The target is an RCK N-terminal domain-containing protein from Chloroflexota.

Target sequence, possibly a single domain of the protein: MKIVITNINKLTLDLANFLSNESEKYEIILLSEKTKHSNNNLQKMIKIYDVKNDLIASILNLDLDNKDIIICNFDNNYDNNIVAQNILNKNQNIKIYILVSDDSLLDLYNNNDHITVINVNNVINNLLMKTISQEQ

Starting minibinder, 75 residues: MTLEELIEFVEEVARARGMDPGDVERFKRLLPYLSENQQKFFRALLERVKTASEEEFRELVEAMKRFFKYLEEAQ

This is the structural model for those sequences.
């Protein structure tokens, strides 16, 4: 099972290492623009592809099976949705996870069973508030 | 929304915001190739364009252009 992760940042690097440690069955593929990241903290089993020109086009040209997973964390939330919509047009059964830091464009993802949007900051905030409330 | 209604909506928004005629013609030509989910996505972008600030307007137009660029490449 391939798990494609893009773009590369501290969050997605930590996620790739975490997933690689959870199972040897995962083929973890990171897509990156070459100039941004060091490979020093990555597990041996993680594949990095440095994309020279068009990261979104490179994602869309990947040969993915229905069991494969895409995890997107672009700084530009429009790009997250563009990738999701175009991948599903090619393969409607792929599961797509979008990691965002705010809900400003959440309505653009609505009503699709193959897309899961996770607001990382909301998850942290809700967990913290639950912990605080339990101590009272 | 029907395809005809979406084409009319593109024309309405283009007139209201002054979109480049070349972009508008390209969008209209490619609309028939959109899946139902893609049409929903594109409609949501158009609704945002109607009320966008000038900065957000430019971002939305670029997003629409990239969306259709990748649609064409996927064919």
């Amino acid at each position: 099972m391939k798990i494609v992760i893009t773009n590369i940042n501290k969050l997605t690097l930590d996620l790739a290492n975490f997933l690689s440690n959870e199972s040897e069955k995962y083929e973890i593929i990171l897509l990156s623009e070459k100039t941004k990241h060091s490979n020093n903290n990555l597990q041996k089993m993680i594949k990095i592809y440095d994309v020279k020109n068009d990261l979104i086009a490179s994602i869309l040209n990947l040969d993915l099976d229905n069991k494969d997973i895409i995890i997107c964390n672009f700084d530009n939330n429009y790009d997250n949705n563009i990738v999701a919509q175009n991948i599903l047009n090619k393969n409607q059964n792929i599961k797509i996870y979008i990691l965002v830091s705010d809900d400003s464009l959440l309505d653009l993802y609505n009503n699709n069973d193959h897309i899961t949007v996770i607001n990382v900051n909301n998850v942290i905030n809700n967990l913290l508030m639950k912990t605080i409330s339990q101590e009272q | 929304m029907t395809l005809e209604e979406l084409i009319e909506f593109v024309e309405e928004v283009a007139r209201a915001r002054g979109m480049d005629p070349g972009d508008v013609e390209r969008f209209k030509r490619l609309l028939p190739y959109l899946s139902e989910n893609q049409q929903k996505f594109f409609r949501a972008l158009l609704e945002r364009v109607k009320t966008a600030s000038e900065e957000e307007f430019r971002e939305l137009v670029e997003a629409m252009k990239r969306f259709f660029k990748y649609l064409e490449e996927a064919q």

All structures and effects on binding described here are computed, and none has been tested by experiment.

What does Gln39Met, in the binder's helix 3, do to the starting design?

It is predicted to be neutral. Neither glutamine nor methionine keeps a lasting contact with the target, which probably explains why trading a polar amide for a hydrophobic side chain matters so little. The starting design remains the incumbent, the best design so far.

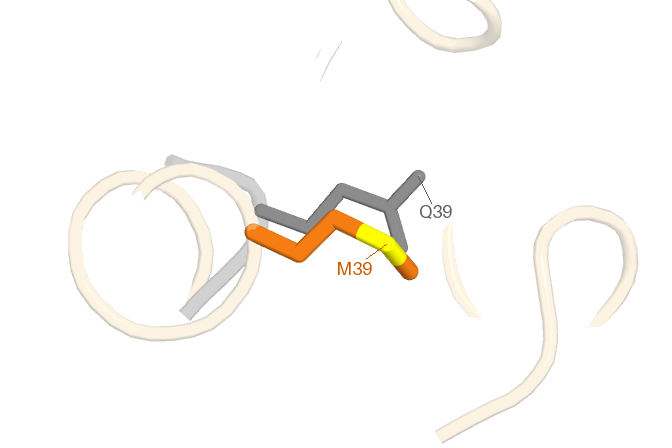
Gln39Met is shown with the old side chain gray and the new one orange; target residues, blue in the close-ups, are too distant to appear here. Each close-up shows one of several predicted models, with close polar atoms joined by dashes; some don't hold up in repeat predictions, and the text doesn't count them.

How does the binder respond to Arg48Lys, further along helix 3?

The variant scores about level with the incumbent and is not kept. Arg48 forms a salt bridge with target Asp107, hydrogen-bonds to the backbone of Ser104 and rests against Leu105. Lysine gives up the hydrogen bond, retains the other interactions and adds contact with target Leu108. Either long, positive side chain seems to suit this acidic residue flanked by leucines.

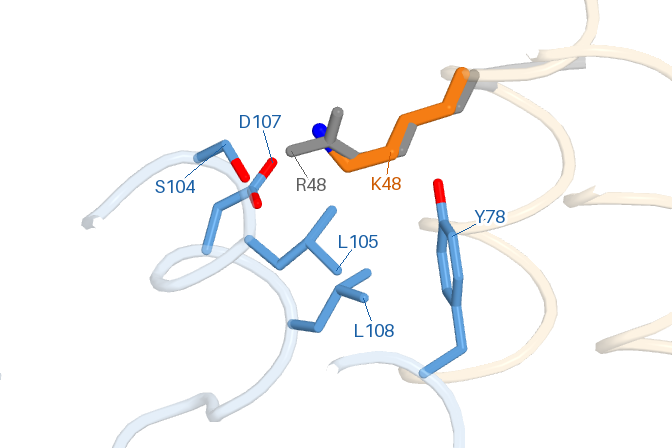
Arg48Lys is shown with target Tyr78, Ser104, Leu105, Asp107 and Leu108.

What if Arg48Lys is paired with Leu71Val in helix 4?

This variant is a better predicted binder and becomes the incumbent. Lys48 behaves as before. Binder Leu71 made a backbone hydrogen bond to target Asn86, which valine only grazes, but binder Gln38 now hydrogen-bonds to Asn86 and binder Phe67 lies against it. Since Arg48Lys alone is neutral, the gain points to Leu71Val, whose smaller side chain may let those neighbors settle around the asparagine.

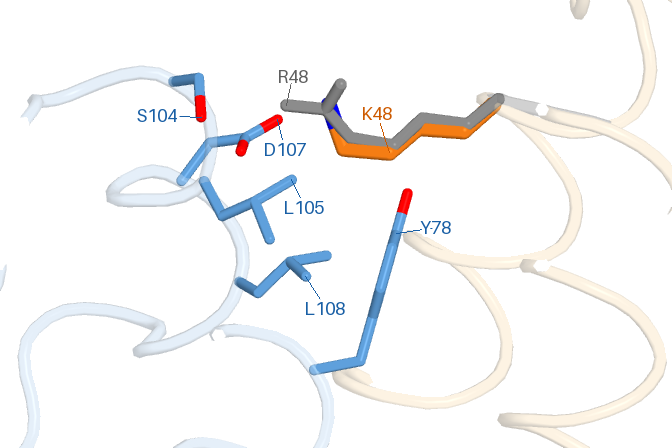
Arg48Lys appears beside target Ser104, Leu105, Asp107 and Leu108.

How do Leu60Lys and Arg66Pro, both in the binder's helix 4, fare together?

They are predicted to be strongly deleterious and are dropped. In the incumbent, Leu60 lies against target Tyr78 and Arg66 pairs with target Asp79. The variant cannot be placed reliably on the target, so its contacts are unknown. Proline cannot form that salt bridge and tends to disrupt helices, while lysine brings charge to a hydrophobic contact; either could be responsible.

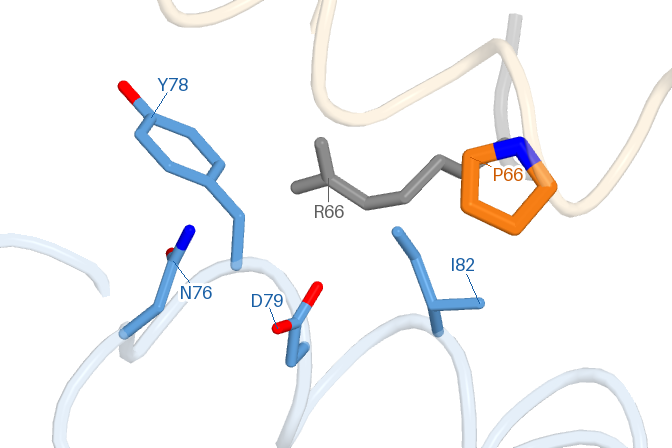
Arg66Pro, overlaid on the incumbent's pose, is shown with target Asn76, Tyr78, Asp79 and Ile82.

What follows from Arg66Asn with Lys69Arg on the same helix?

The result is a poorer predicted binder, so the incumbent stays. Binder Arg66 and Lys69 form salt bridges with target Asp79 and Asp54, respectively, but the variant's placement is too uncertain to say what replaces them. Losing the charge at position 66 is a plausible cause, although the change at 69 may contribute.

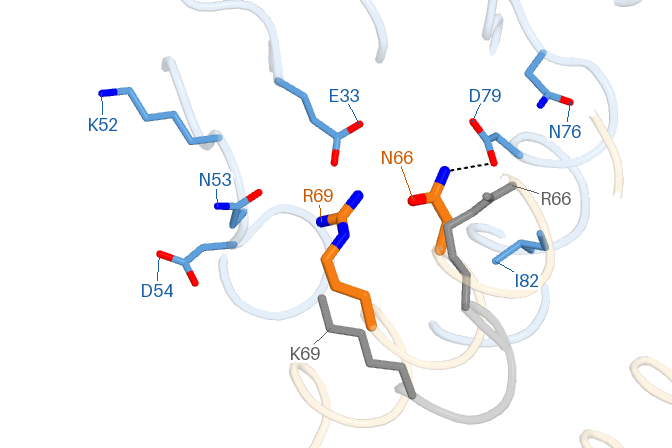
Arg66Asn and Lys69Arg are shown with target residues including Asp54, Asn76, Asp79 and Ile82.

Where does a variant with Glu25Ala in helix 2 and the reversion Lys48Arg stand?

It is about equal to the incumbent by the score, and neither mutation is adopted. Binder position 25 has no persistent contact with the target in either form. Arginine at 48 preserves the salt bridge to target Asp107 and the contact with Leu108, though not that with Leu105, again suggesting that the two basic residues are interchangeable.

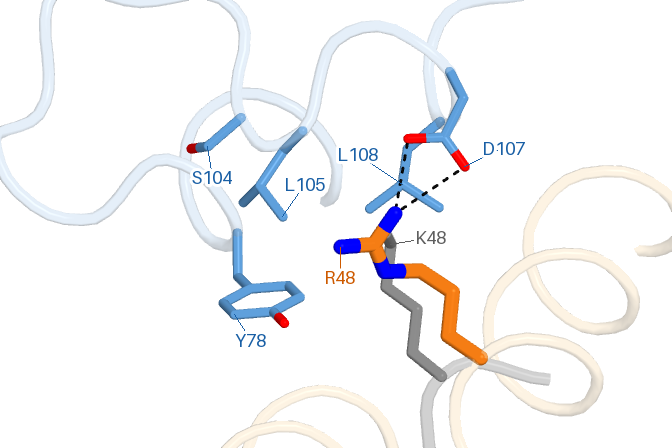
Lys48Arg is drawn among target Tyr78, Ser104, Leu105, Asp107 and Leu108.

What is the effect of Ser35Ala, in the binder loop before helix 3?

The predicted effect is positive, and Ala35 is carried forward. Serine and alanine both merely brush target Asn89. The difference appears nearby, where binder Asn37 gains hydrogen bonds to the side chain and backbone of target Gln85. Removing the hydroxyl may shift the start of the helix enough to line up these polar groups.

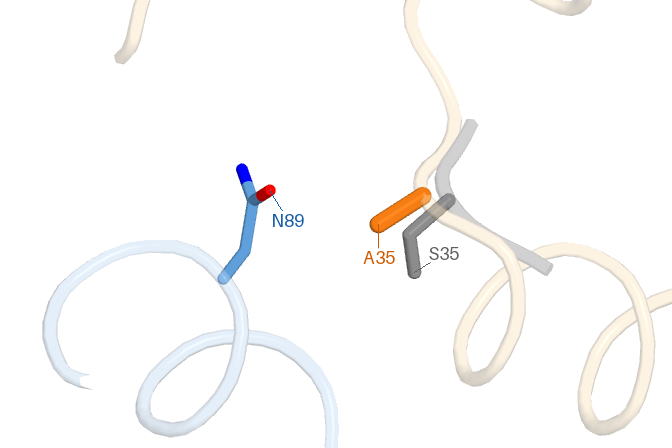
Ser35Ala is shown next to target Asn89.

How does the design change with Leu60Ile and Glu62Gly in helix 4?

It scores above the incumbent, and both mutations are kept. Binder Ile60 meets target Tyr78 as leucine did, and position 62 has no stable target contact before or after. Binder Glu59 now also leans on Tyr78, and Lys48 picks up target Leu105, a contact seen in some earlier models too. A closer fit around the tyrosine ring is a reasonable inference, but the two mutations cannot be credited separately.

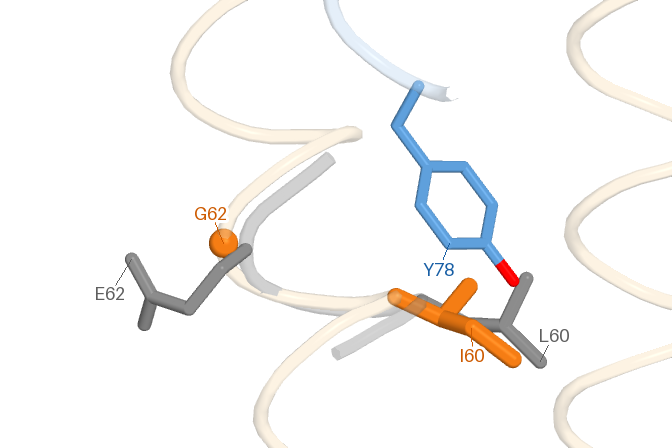
Leu60Ile and Glu62Gly are shown with target Tyr78.

What comes of the adjacent helix 3 mutations Lys40Arg and Phe41Tyr?

The variant is inferior by the score and is set aside. Binder Lys40 lies against target Asn110, which arginine hardly reaches. Binder Phe41 nestles among target Asn81, Ile82, Gln85 and Leu108, and tyrosine loses Ile82 from that set. Binder Gln38 also loses its packing against Gln85, and Phe67 its packing against Ile82. The added hydroxyl may fit this partly hydrophobic patch poorly, though Arg40 could share the blame.

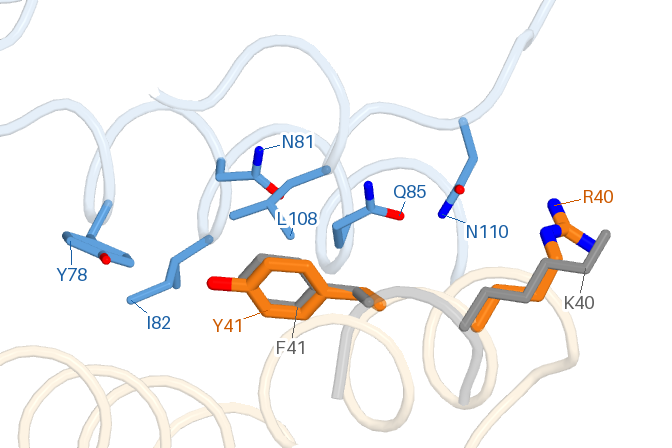
Phe41Tyr and Lys40Arg appear with target Asn81, Ile82, Gln85, Leu108 and Asn110.

How does Met19Ile, in a binder loop, compare with the incumbent?

The two score about the same, and Met19 stays. Neither hydrophobic side chain engages the target in a sustained way, so the interface has little reason to respond.

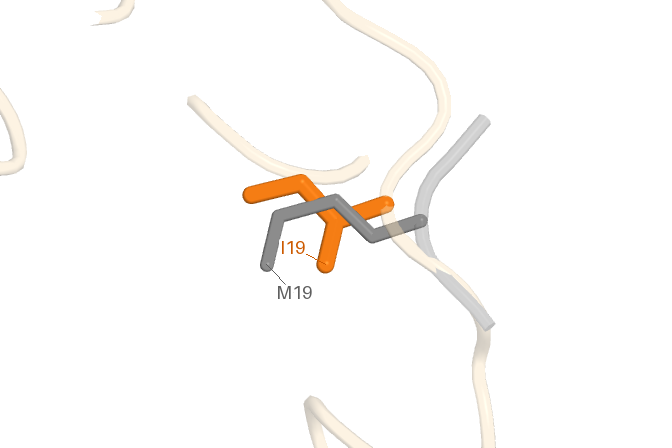
Met19Ile is shown with no target residue near enough to draw.

What does Phe67Tyr do in helix 4?

It gives a far poorer predicted binder and is rejected. Binder Phe67 sits against target Ile82 and Asn86, whereas the tyrosine variant has no dependable modeled position on the target. The only chemical difference is a hydroxyl, which suggests that this site lacks either the room or a hydrogen-bond partner for it.

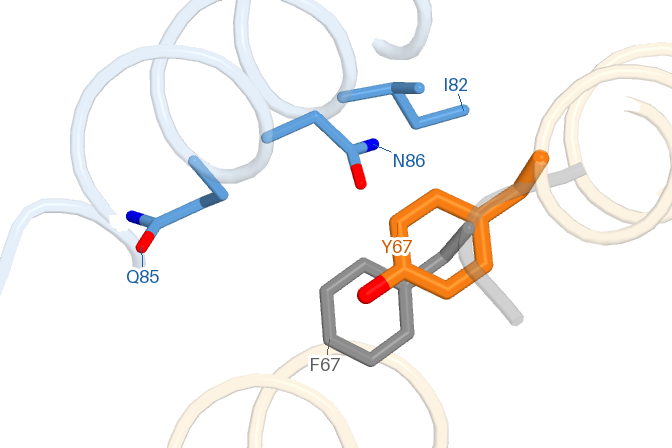
Phe67Tyr is shown with target Ile82, Gln85 and Asn86.

What happens with Lys48Val in helix 3?

The predicted effect is strongly negative, so Lys48 remains. Lysine lies along target Leu105 and Leu108 and pairs its charge with Asp107. Valine loses all of this and only skims target Tyr78, while binder Gln38 slips away from target Gln85. Because arginine is tolerated here, the position appears to need length, positive charge or both.

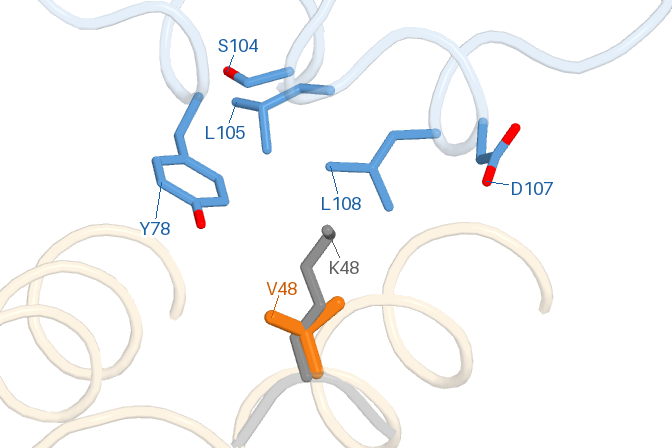
Lys48Val is drawn with target Tyr78, Leu105, Asp107 and Leu108.

How do Phe41Ser in helix 3 and Glu73Phe in helix 4 perform?

The variant scores far below the incumbent and is discarded. Its docking is too uncertain for new contacts to be read. Binder Glu73 only grazes target Ala57, whereas Phe41 fills the patch around target Ile82 and Leu108, which a small polar serine could hardly do. Loss of that ring is the likelier cause, although it is not tested alone.

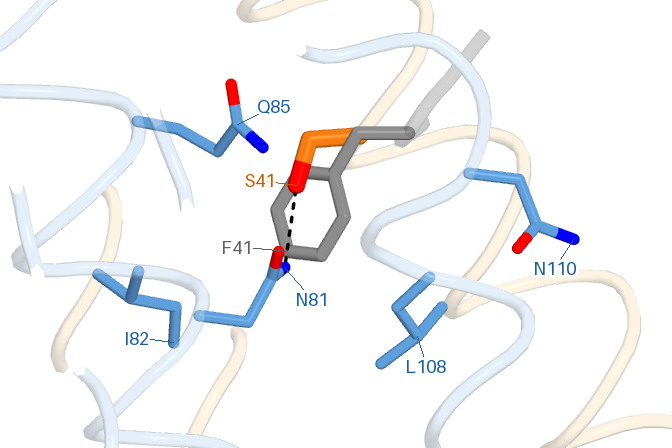
Phe41Ser is shown with target Asn81, Ile82, Gln85, Leu108 and Asn110.

What results when Lys48Arg is combined with Lys65Arg in helix 4?

The pair is predicted to be neutral, leaving the incumbent in place. Binder Arg48 keeps the interactions with target Asp107 and Leu108, and exchanges contact with Leu105 for a hydrogen bond to the Ser104 backbone. Position 65 has no consistent target partner with either residue. The salt bridge is a common feature of every tolerated swap at 48.

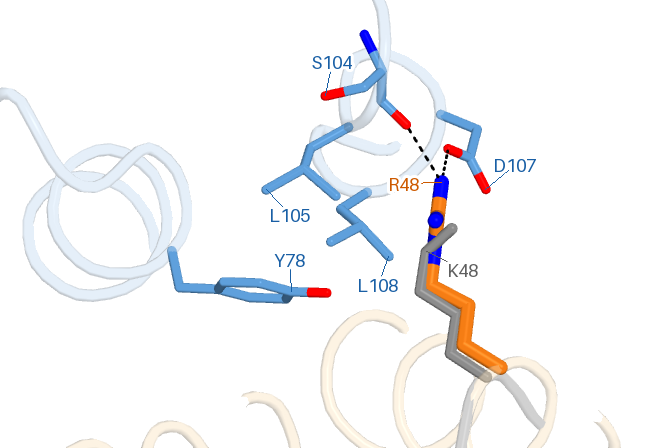
Lys48Arg appears with target Ser104, Leu105, Asp107 and Leu108.

How does the binder take Ile7Ala in helix 1?

The predicted effect is negligible, and the mutation is not retained. Neither residue holds a contact with the target, and any change that the smaller side chain causes within the binder does not show in the outcome.

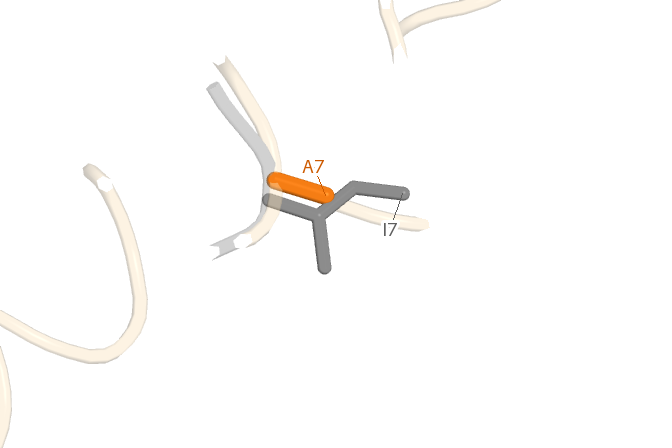
Ile7Ala is shown without target residues, as none lies close enough.

Where do Asn37Leu in helix 3 and Ile60Gly in helix 4 leave the design?

It is far inferior by the score, and the incumbent stands. Leucine cannot reproduce the hydrogen bonds from binder Asn37 to target Gln85, and makes only glancing contact with Gln85, Asn110 and Asn112. Glycine, lacking a side chain, nearly loses touch with target Tyr78. Binder Phe41, Lys48 and Glu59 also part from target Ile82, Leu108 and Tyr78, respectively. The interface seems to loosen broadly, and either mutation could drive this.

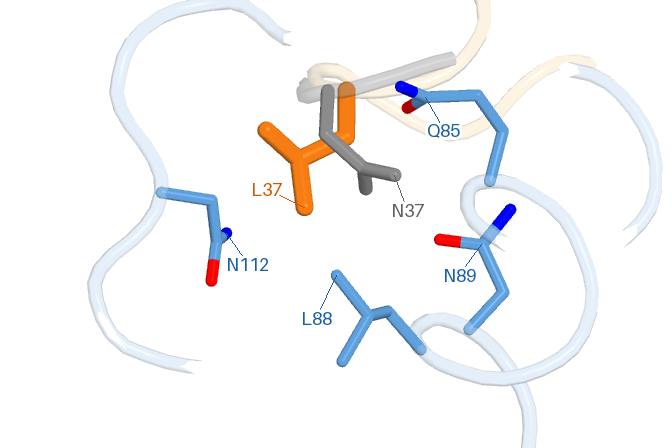
Asn37Leu is shown with target Gln85, Leu88, Asn89 and Asn112.

What is the outcome of Ile60Trp with Arg66Tyr in helix 4?

The pair is predicted to be severely deleterious and is not kept. Binder Ile60 meets target Tyr78 and Arg66 pairs with target Asp79 in the incumbent, but no trustworthy arrangement emerges for the variant. Tryptophan may crowd Tyr78, and tyrosine cannot supply the positive charge. Every variant that replaces Arg66 scores lower, though each carries another mutation as well.

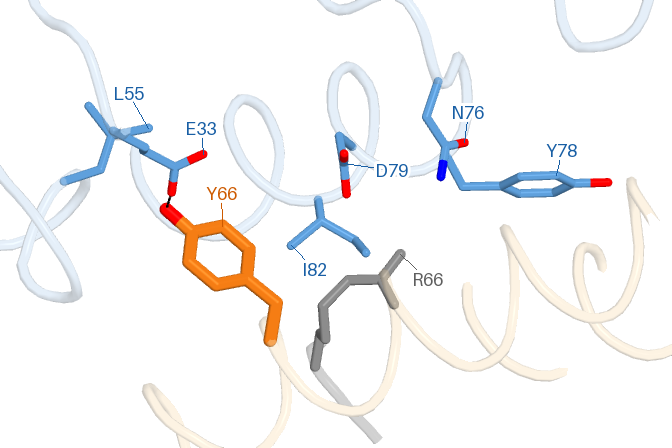
Arg66Tyr is drawn with target residues including Asn76, Tyr78, Asp79 and Ile82.

What do Ala44Gly in helix 3 and Glu73Met in helix 4 do together?

They are predicted to be beneficial, and the variant becomes the incumbent. Both before and after, binder position 44 only brushes target Leu108 and position 73 only brushes target Ala57, so the contacts do not explain the gain. Neither mutation can be singled out.

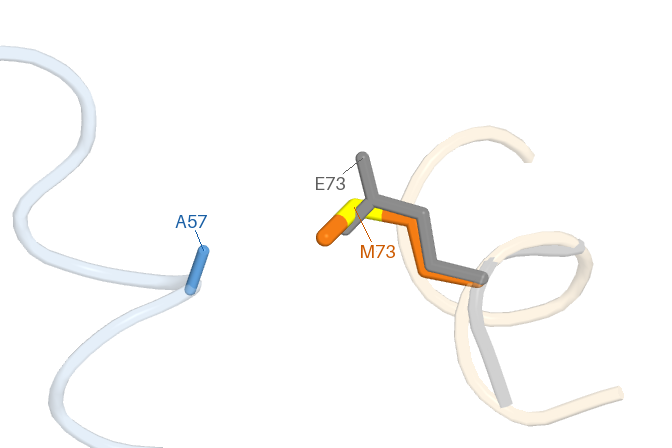
Glu73Met is shown beside target Ala57.

This variant is the best overall and a far better predicted binder than the starting design, with a confidently modeled interface. It carries Ser35Ala, Ala44Gly, Arg48Lys, Leu60Ile, Glu62Gly, Leu71Val and Glu73Met.

Final sequence: MTLEELIEFVEEVARARGMDPGDVERFKRLLPYLAENQQKFFRGLLEKVKTASEEEFREIVGAMKRFFKYVEMAQ

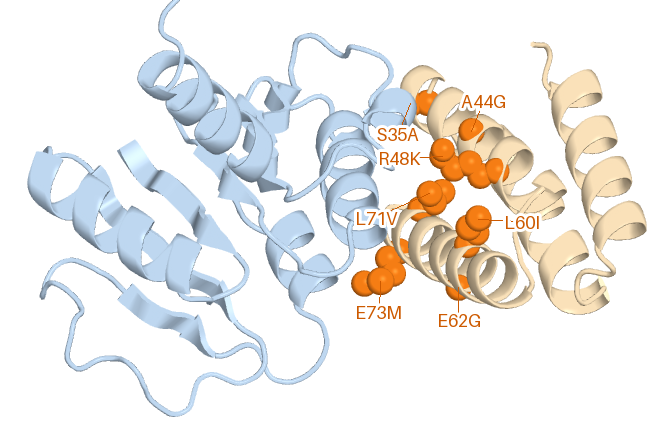
The final complex shows the target in pale blue and the binder in pale orange, with side chains that differ from the start as orange spheres.

Against this target, the predictions favor a binder whose helices 3 and 4 present hydrophobic side chains supported by positive charges. Phenylalanine is preferred at binder positions 41 and 67, around target Ile82. Target Tyr78 is covered by binder Leu45, Glu59, Ala63 and a medium-sized aliphatic residue at 60. Binder Tyr70, which is never varied, hydrogen-bonds to target Asp54 and rests against target Ile56, Ala57 and Leu60.

The target's Asp107, Asp79 and Asp54 are matched by lysine or arginine at binder position 48, by Arg66 and by Lys69, with the clearest evidence at 48. The amides of binder Asn37 and Gln38 hydrogen-bond to target Gln85 and Asn86, apparently helped by the smaller Ala35 and Val71 at the edge of the interface, while binder Lys40 lies against target Asn110.

The predictions disfavor tyrosine at 67 and a short, uncharged residue such as valine at 48. On the weaker evidence of paired mutations, they also argue against tyrosine or serine at 41, leucine at 37, loss of the charge at 66, and a charged, very bulky or absent side chain at 60. The substitutions tried away from the interface at 7, 19, 25, 39 and 65 offer no predicted advantage.